# Design review: a nanobody against a Chloroflexota four-helix bundle

The target was a four-helix bundle protein from Chloroflexota, possibly one domain of a longer chain. Every structure and effect reported here was computed rather than measured.

Target sequence: MPYERLEDLRVYQTAIEIADAIWDETIHWKFFEKDTLGKQLVRAADSISANIAESYGRTGTKDVVHFLIYARGSLYETKDHLEKALRRKLVSPDRGIAILKRLAELAPALNAYITAKRKILRQRPTT

Starting nanobody, numbered sequentially rather than by an antibody scheme: QVQLVESGGGLVQPGRSLRLSCAASGYILSPYTVAWYRQAPGKQRELVASILSSGLELYADSVKGRFTISRDNGKNTVYLQMNSLKPEDTAVYYCNVVTINYWGQGTQVTVSS

This is the structural model for those sequences.
């Protein structure tokens, strides 16, 4: 594996930016909204970068892909909870659309990264 | 080549209605969040309305109750129904496919007082 540092990885940087934007929105919510939707939204957003970081600490290609797929799952969960927040008027339309744009940019980048890792796995000899 | 074309603008009197269309060619619009923005002379571009891939509709406070955004996936088109138009609605209206950051050329709406 090349020695690209985790913090220099583009998909990781974007995931952190999304998590920070979600935190900045949710930290000011009232207690009920924080304790219900806010918890779930923050957990999902933080899990994107956490699962990318977990993949970075793995040595087996199958394990790497496994955690990157979990990161992708957390991305879609973040989108789902964010749309609930928008529907419930907990996030302004302008800010919500800005975060959705970042999620939409991350999704194909993460998919490309997963595909690259899967290609390495498929090319390995089985002998 | 992908294109995004707005239509339906015009000159109308206050209190009248217009329906704007945003039609995509070269790609399917339905998986994307689509937003209408407007820009008045000397002003910054502002969000008017958006429709998410889920169908959730979002509106700026200044247009809530007067404008309705909708999507017709069969025609690969998003609409903005603008009712009870006011002089302050005068602007160039732009359609934006948020995910891929595609913008149309804009359509002029003028509400003369």
């Amino acid at each position: 594996m090349p020695y690209e540092r985790l913090e220099d990885l583009r998909v990781y940087q974007t995931a952190i930016e999304i998590a920070d934007a979600i935190w900045d929105e949710t930290i000011h919510w009232k207690f009920f909204e924080k304790d219900t939707l806010g918890k779930q939204l923050v957990r999902a957003a933080d899990s994107i970068s956490a699962n990318i970081a977990e993949s970075y600490g793995r040595t087996g290609t199958k394990d790497v892909v496994h955690f990157l797929i979990y990161a992708r799952g957390s991305l879609y969960e973040t989108k789902d909870h964010l749309e609930k927040a928008l529907r419930r008027k907990l996030v302004s339309p302008d800010r919500g659309i800005a975060i959705l744009k970042r999620l939409a940019e991350l999704a194909p980048a993460l998919n490309a990264y997963i595909t690259a890792k899967r290609k390495i796995l498929r090319q390995r000899p089985t002998t | 080549q992908v294109q995004l074309v707005e239509s339906g603008g015009g000159l109308v009197q206050p209190g009248r209605s217009l329906r704007l269309s945003c039609a995509a060619s070269g790609y399917i619009l339905s998986p994307y969040t689509v937003a209408w923005y407007r820009q008045a002379p000397g002003k910054q571009r502002e969000l008017v309305a958006s429709i998410l891939s889920s169908g959730l509709e979002l509106y700026a406070d200044s247009v809530k109750g007067r404008f309705t955004i909708s999507r017709d996936n069969g025609k690969n088109t998003v609409y903005l129904q603008m009712n009870s138009l006011k002089p302050e609605d005068t602007a160039v209206y732009y359609c934006n496919v948020v995910t891929i950051n595609y913008w149309g050329q804009g359509t002029q709406v003028t509400v003369s007082s």

The site was a helical surface where the target's nonpolar L86, P93, I97, L100 and A104 lay among the charged K79, E83, R87, D94 and K101. The starting nanobody met it with CDR2, CDR3 and framework residue L47.

## The CDR2 leucines and their neighbours

Trial 1 made L52Q/S54D, and predicted affinity was far lower than that of the starting design. In the binder's CDR2, L52 had rested against target E83 and L100, while S54 hydrogen-bonded to E83. The variant could not be placed reliably, so its contacts were unknown. Glutamine may have weakened the nonpolar packing, and aspartate may have repelled E83.

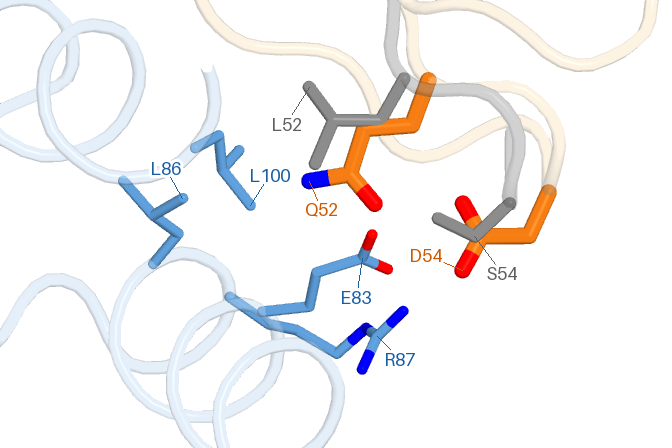
L52Q/S54D overlaid on the earlier pose, with old side chains gray, new ones orange, and target E83, L86, R87 and L100 blue. In every panel, a dashed line is a polar contact in that particular model; the text follows the consensus of the predictions, so the two can differ.

With L52V/V98T in place in trial 2, predicted binding was far weaker than for the starting design. Binder V98, in CDR3, had lain against target I97 and K101. No dependable pose emerged, but a shorter side chain at 52 might not have reached target L100, and threonine would have brought a hydroxyl to a largely nonpolar contact.

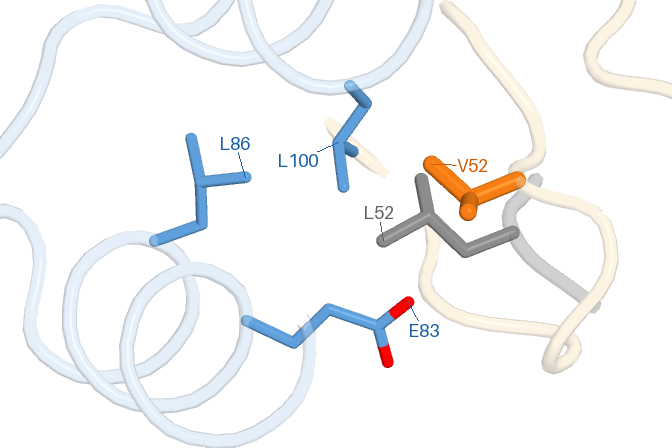
L52V with target E83, L86 and L100.

Trial 3, L52F/L56N/T99I, gave a far weaker predicted binder than the start. Binder L56 had packed against target L86 and R87, and binder T99 against target A104. The new contacts were uncertain. Asparagine would have offered less nonpolar surface at 56, though its effect could not be separated from those of the two bulkier replacements.

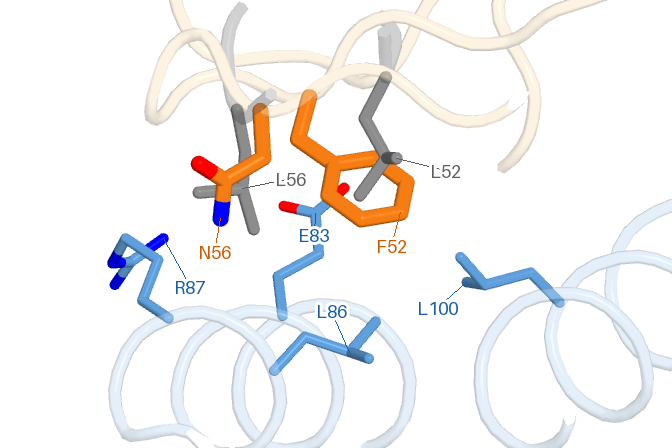
L52F/L56N with target E83, L86, R87 and L100.

Trial 4 made L56E/T99V, and computed affinity fell far below that of the start. Glutamate at binder position 56 could in principle have paired with target R87, but no credible pose supported this. It may instead have lost the packing on target L86 and brought a like charge near E83. Valine at 99 kept threonine's shape without its hydroxyl.

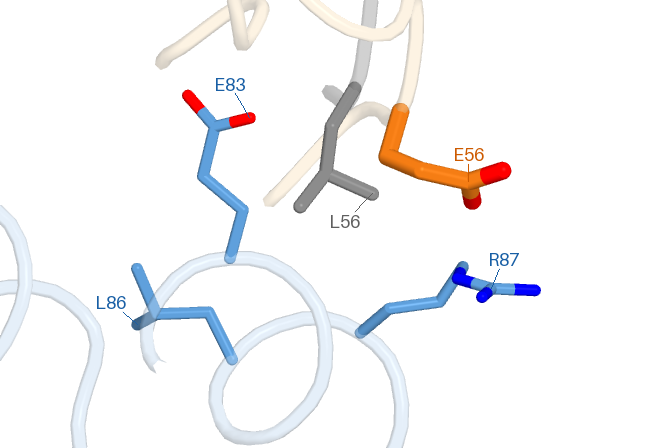
L56E with target E83, L86 and R87.

## Polar contacts and packing in CDR2 and CDR3

With S54N/N101D in trial 5, modelled binding was weaker than for the starting design. Binder N54 kept the hydrogen bond to target E83. In CDR3, binder D101 packed against target K101 and formed a salt bridge with it, where asparagine had made a hydrogen bond. These reasonable-looking contacts did not explain the loss.

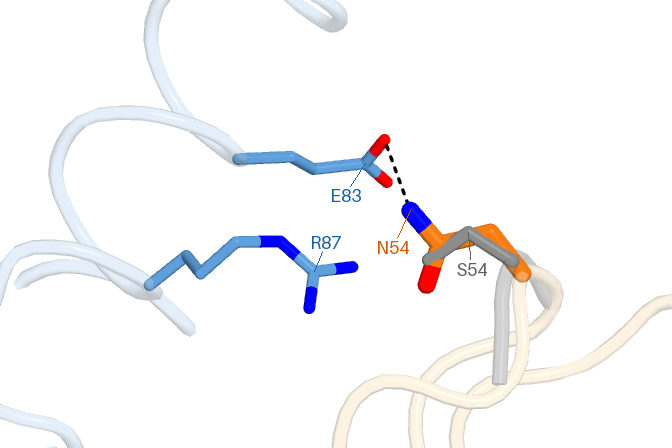
S54N with target E83 and R87.

As a variant of the start, L52K/L56Q in trial 6 was predicted to be a far weaker binder. It removed the two leucines that had covered target E83, L86, R87 and L100, and its placement was unresolved. Any attraction between the new lysine and E83 apparently could not make up for the lost nonpolar surface.

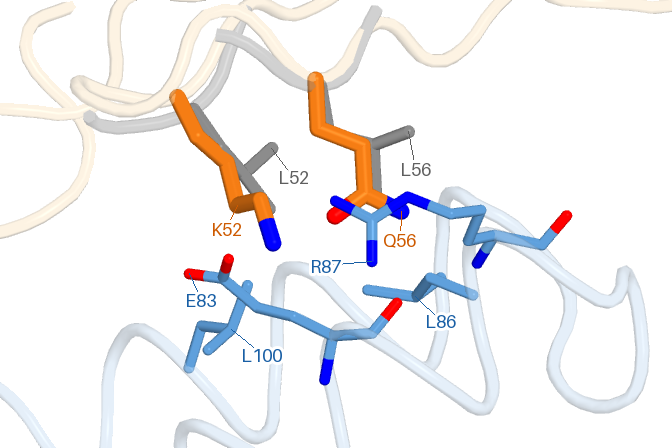
L52K/L56Q overlaid on the earlier pose, with target E83, L86, R87 and L100.

Trial 7 made S54H/L56Q/Y59L, and expected affinity was far lower than at the start. Binder Y59 had only grazed target P93, whereas S54 and L56 had made firmer contacts around target E83 and R87. Crowding by histidine and poorer packing by glutamine were plausible causes, with no reliable pose to confirm either.

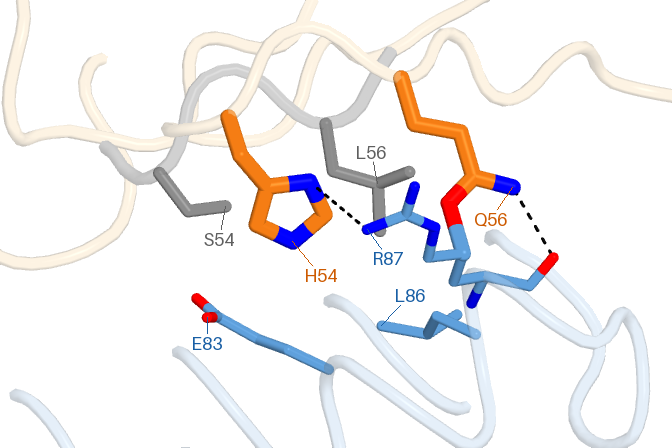
S54H/L56Q with target E83, L86 and R87.

With S53D/L58K/N101Y in trial 8, predicted binding was far weaker than for the start. Binder L58 had sat on target L86, P93 and I97, while binder S53 and N101 had hydrogen-bonded to target K79 and K101, respectively. The new arrangement was uncertain. Burying a lysine on that nonpolar patch would probably have been costly, though the other edits may have contributed.

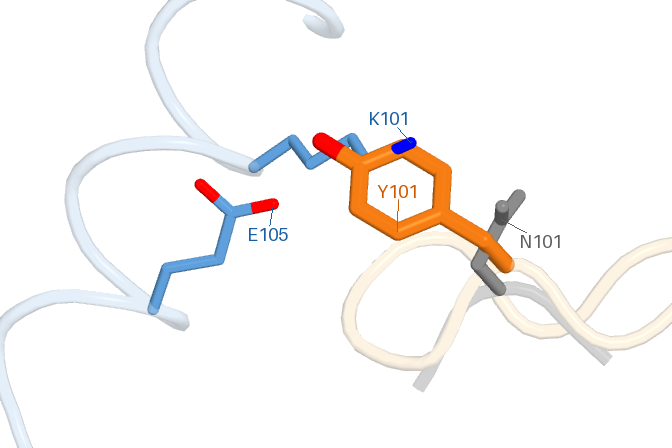
N101Y overlaid on the earlier pose, with target K101 and E105.

Trial 9, L52R/L56I/T99S, gave a far weaker binder than the start in the prediction, with no trustworthy pose. Arginine would have put a charge beside target L100, isoleucine would have changed the shape presented to L86 and R87, and serine would have offered A104 less surface. Any of these could have mattered.

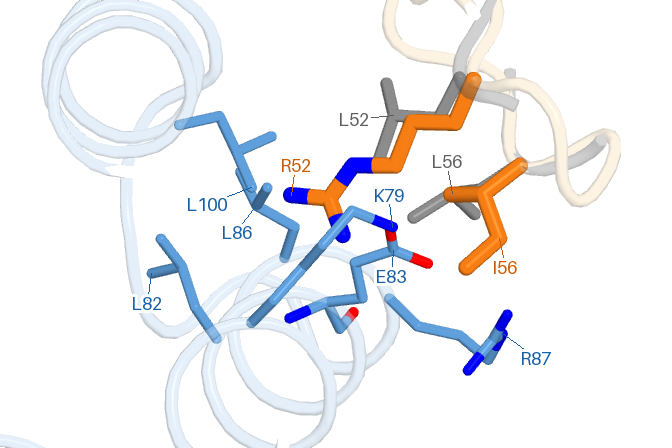
L52R/L56I overlaid on the earlier pose, with target K79, L82, E83, L86, R87 and L100.

## The target's lysines and the surface around L100

Trial 10 made S53P/N101D, and predicted affinity was higher than that of the start. Binder S53 had hydrogen-bonded to target K79, whereas P53 made no lasting contact. Binder D101 again replaced a hydrogen bond to target K101 with packing and a salt bridge. Proline may have stiffened CDR2 in a useful shape while the charge pair secured CDR3. Since N101D had also appeared in the weaker variant of trial 5, the bridge alone did not guarantee a gain. Both edits were carried forward in the best design so far.

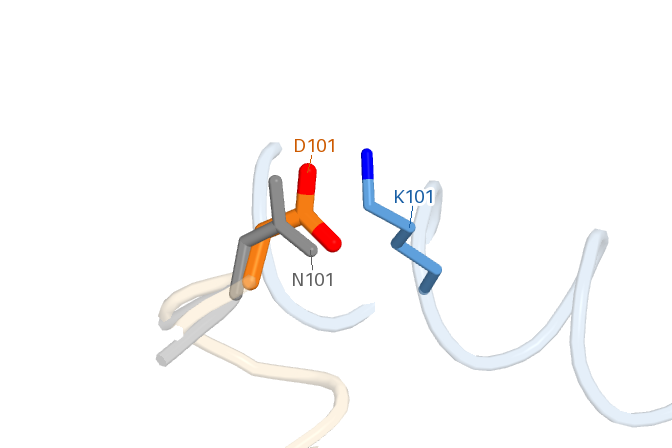
N101D with target K101.

With I28L/L52F/S54T added in trial 11, modelled binding was far weaker than for the best design so far. Binder I28, in CDR1, had made no persistent contact, while L52 and S54 had both touched target E83. The variant had no convincing pose. Threonine's extra methyl group, close to a new aromatic ring, may have disturbed the hydrogen bond from position 54.

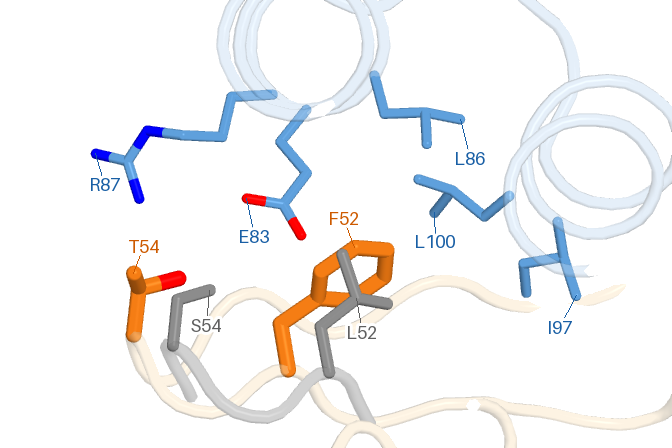
L52F/S54T with target E83, L86, R87, I97 and L100.

As a variant of the best design so far, S30R/L52F/T99D in trial 12 was a stronger predicted binder. Binder F52 kept leucine's contacts with target E83 and L100 and also reached I97. Binder D99 formed a salt bridge with target K79 in place of threonine's packing on A104. In CDR1, R30 had no stable contact with the target, like the serine before it.

The interface also shifted elsewhere. Binder framework Y37 now packed against target K101, and binder N96 hydrogen-bonded to the same lysine. Binder L47, L56 and V98 lost their packing on target D94, L86 and I97, respectively. Broader nonpolar coverage and a second charge pair plausibly explained the gain, but no edit was isolated, and L52F had been part of two far weaker predicted binders. All three edits were carried forward.

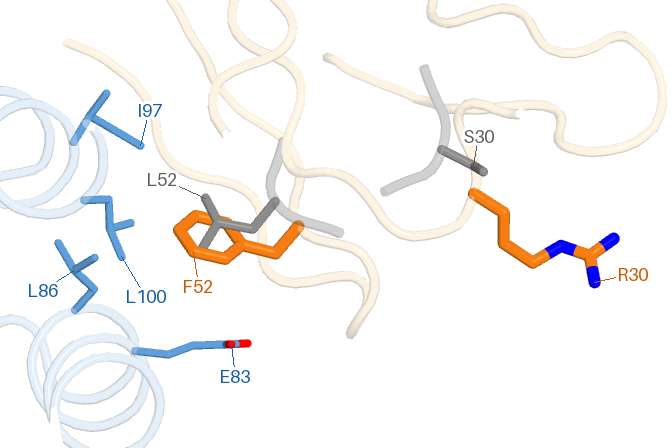
S30R/L52F with target E83, L86, I97 and L100.

## The CDR2 face from target E83 to P93

Trial 13 made L56A/Y59M, and computed affinity was far lower than that of the best design so far, which now included the trial 12 edits. Binder L56 had still leaned on target R87, while Y59 had only brushed target P93. No reliable pose remained. Alanine was probably too short to keep the packing, although the tyrosine may also have supported the nanobody's own structure.

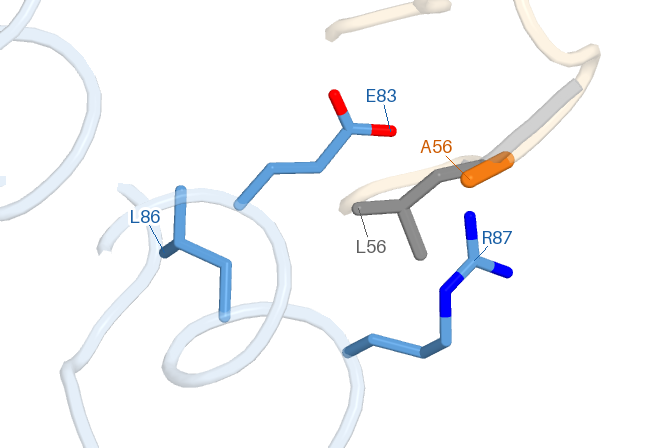
L56A overlaid on the earlier pose, with target E83, L86 and R87.

With F52P/Y59E in trial 14, predicted binding was far weaker than for the best design so far. The new contacts could not be established. Proline removed the ring that had covered target E83, I97 and L100 and may have distorted CDR2, especially beside binder P53. Glutamate added a charge at the interface's edge.

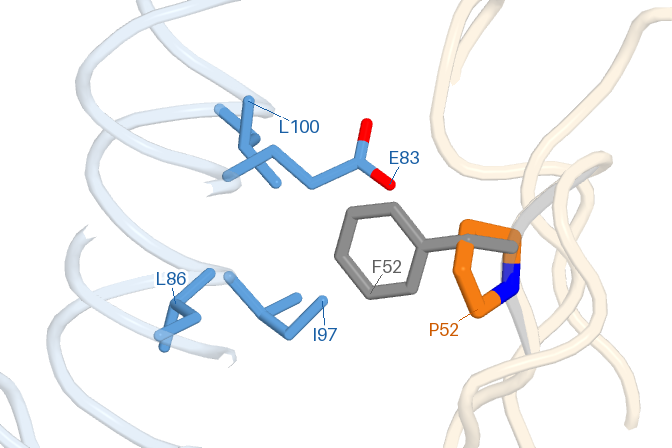
F52P overlaid on the earlier pose, with target E83, L86, I97 and L100.

Trial 15, S54N/L58P, gave a far weaker predicted binder than the best design so far, and its position was uncertain. Binder S54 had by then been hydrogen-bonding to both target E83 and R87. S54N had preserved a pose in trial 5, albeit in a different background, which cast more suspicion on L58P. Proline would have reduced packing on target L86, P93 and I97 and could have disrupted the binder's strand.

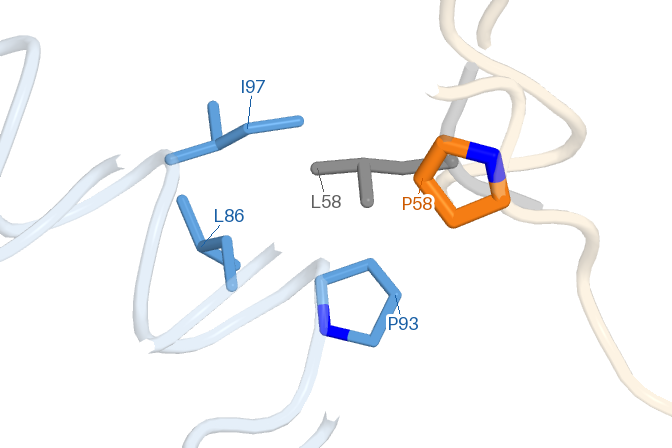
L58P with target L86, P93 and I97.

Trial 16 made S54D/Y59F/N96E, and expected affinity was far lower than that of the best design so far. The edits altered binder S54's links to target E83 and R87, binder N96's link to target K101, and the marginal contact at 59. Without a dependable pose, the cause stayed open. As in trial 1, aspartate may have repelled E83, and the longer glutamate at 96 may have fitted poorly despite the nearby lysine.

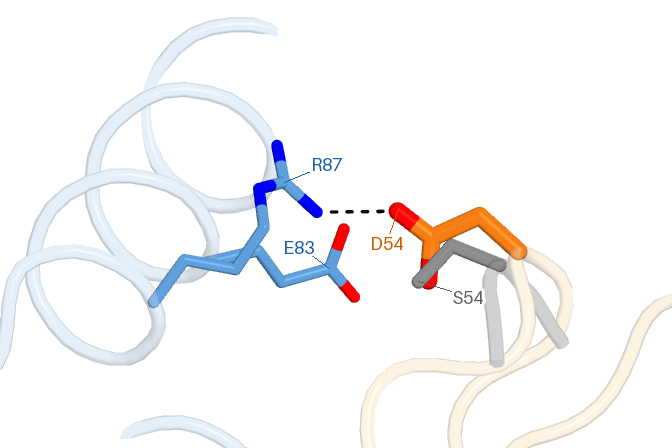
S54D with target E83 and R87.

## The interface as a whole

The best design overall came from trial 12 and carried S30R/L52F/S53P/T99D/N101D. It was predicted to bind far more strongly than the start, with moderate confidence in its modelled interface.

Final sequence: QVQLVESGGGLVQPGRSLRLSCAASGYILRPYTVAWYRQAPGKQRELVASIFPSGLELYADSVKGRFTISRDNGKNTVYLQMNSLKPEDTAVYYCNVVDIDYWGQGTQVTVSS

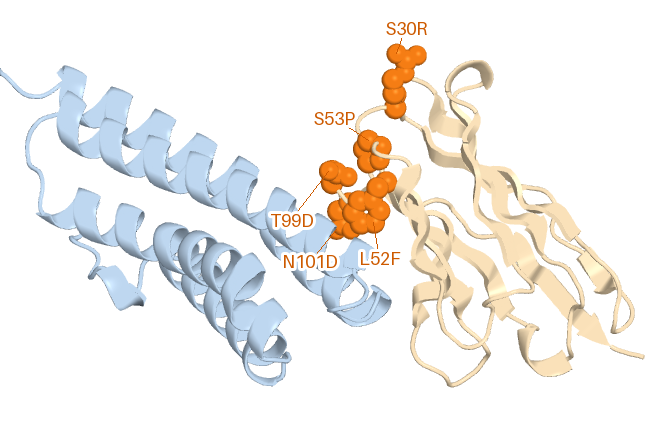
The final complex, with the target pale blue, the binder pale orange, and side chains that differ from the start as orange spheres.

The predictions favored a nonpolar centre on the binder: F52 against target E83, I97 and L100, L58 against L86, P93 and I97, and L56 along R87. Binder L47 and S50 completed the cover of target I97. Beside this centre, they favored a small serine at binder position 54, hydrogen-bonded to target E83 and R87, and accepted proline at 53. In CDR3, they favored aspartates at 99 and 101, paired with target K79 and K101, with binder Y37 and N96 also engaging the latter lysine.

The predictions disfavored every variant that replaced binder S54, L56 or L58, even conservatively, and every variant with a smaller, polar or charged residue at 52. Variants altering binder Y59 also fared poorly, always alongside an edit at one of those positions. Because no edit was tested alone, these preferences were inferred from combinations. Together they favored keeping CDR2's nonpolar packing and small hydrogen-bond donor intact, and placing acidic side chains in CDR3, at 99 and 101, rather than beside target E83.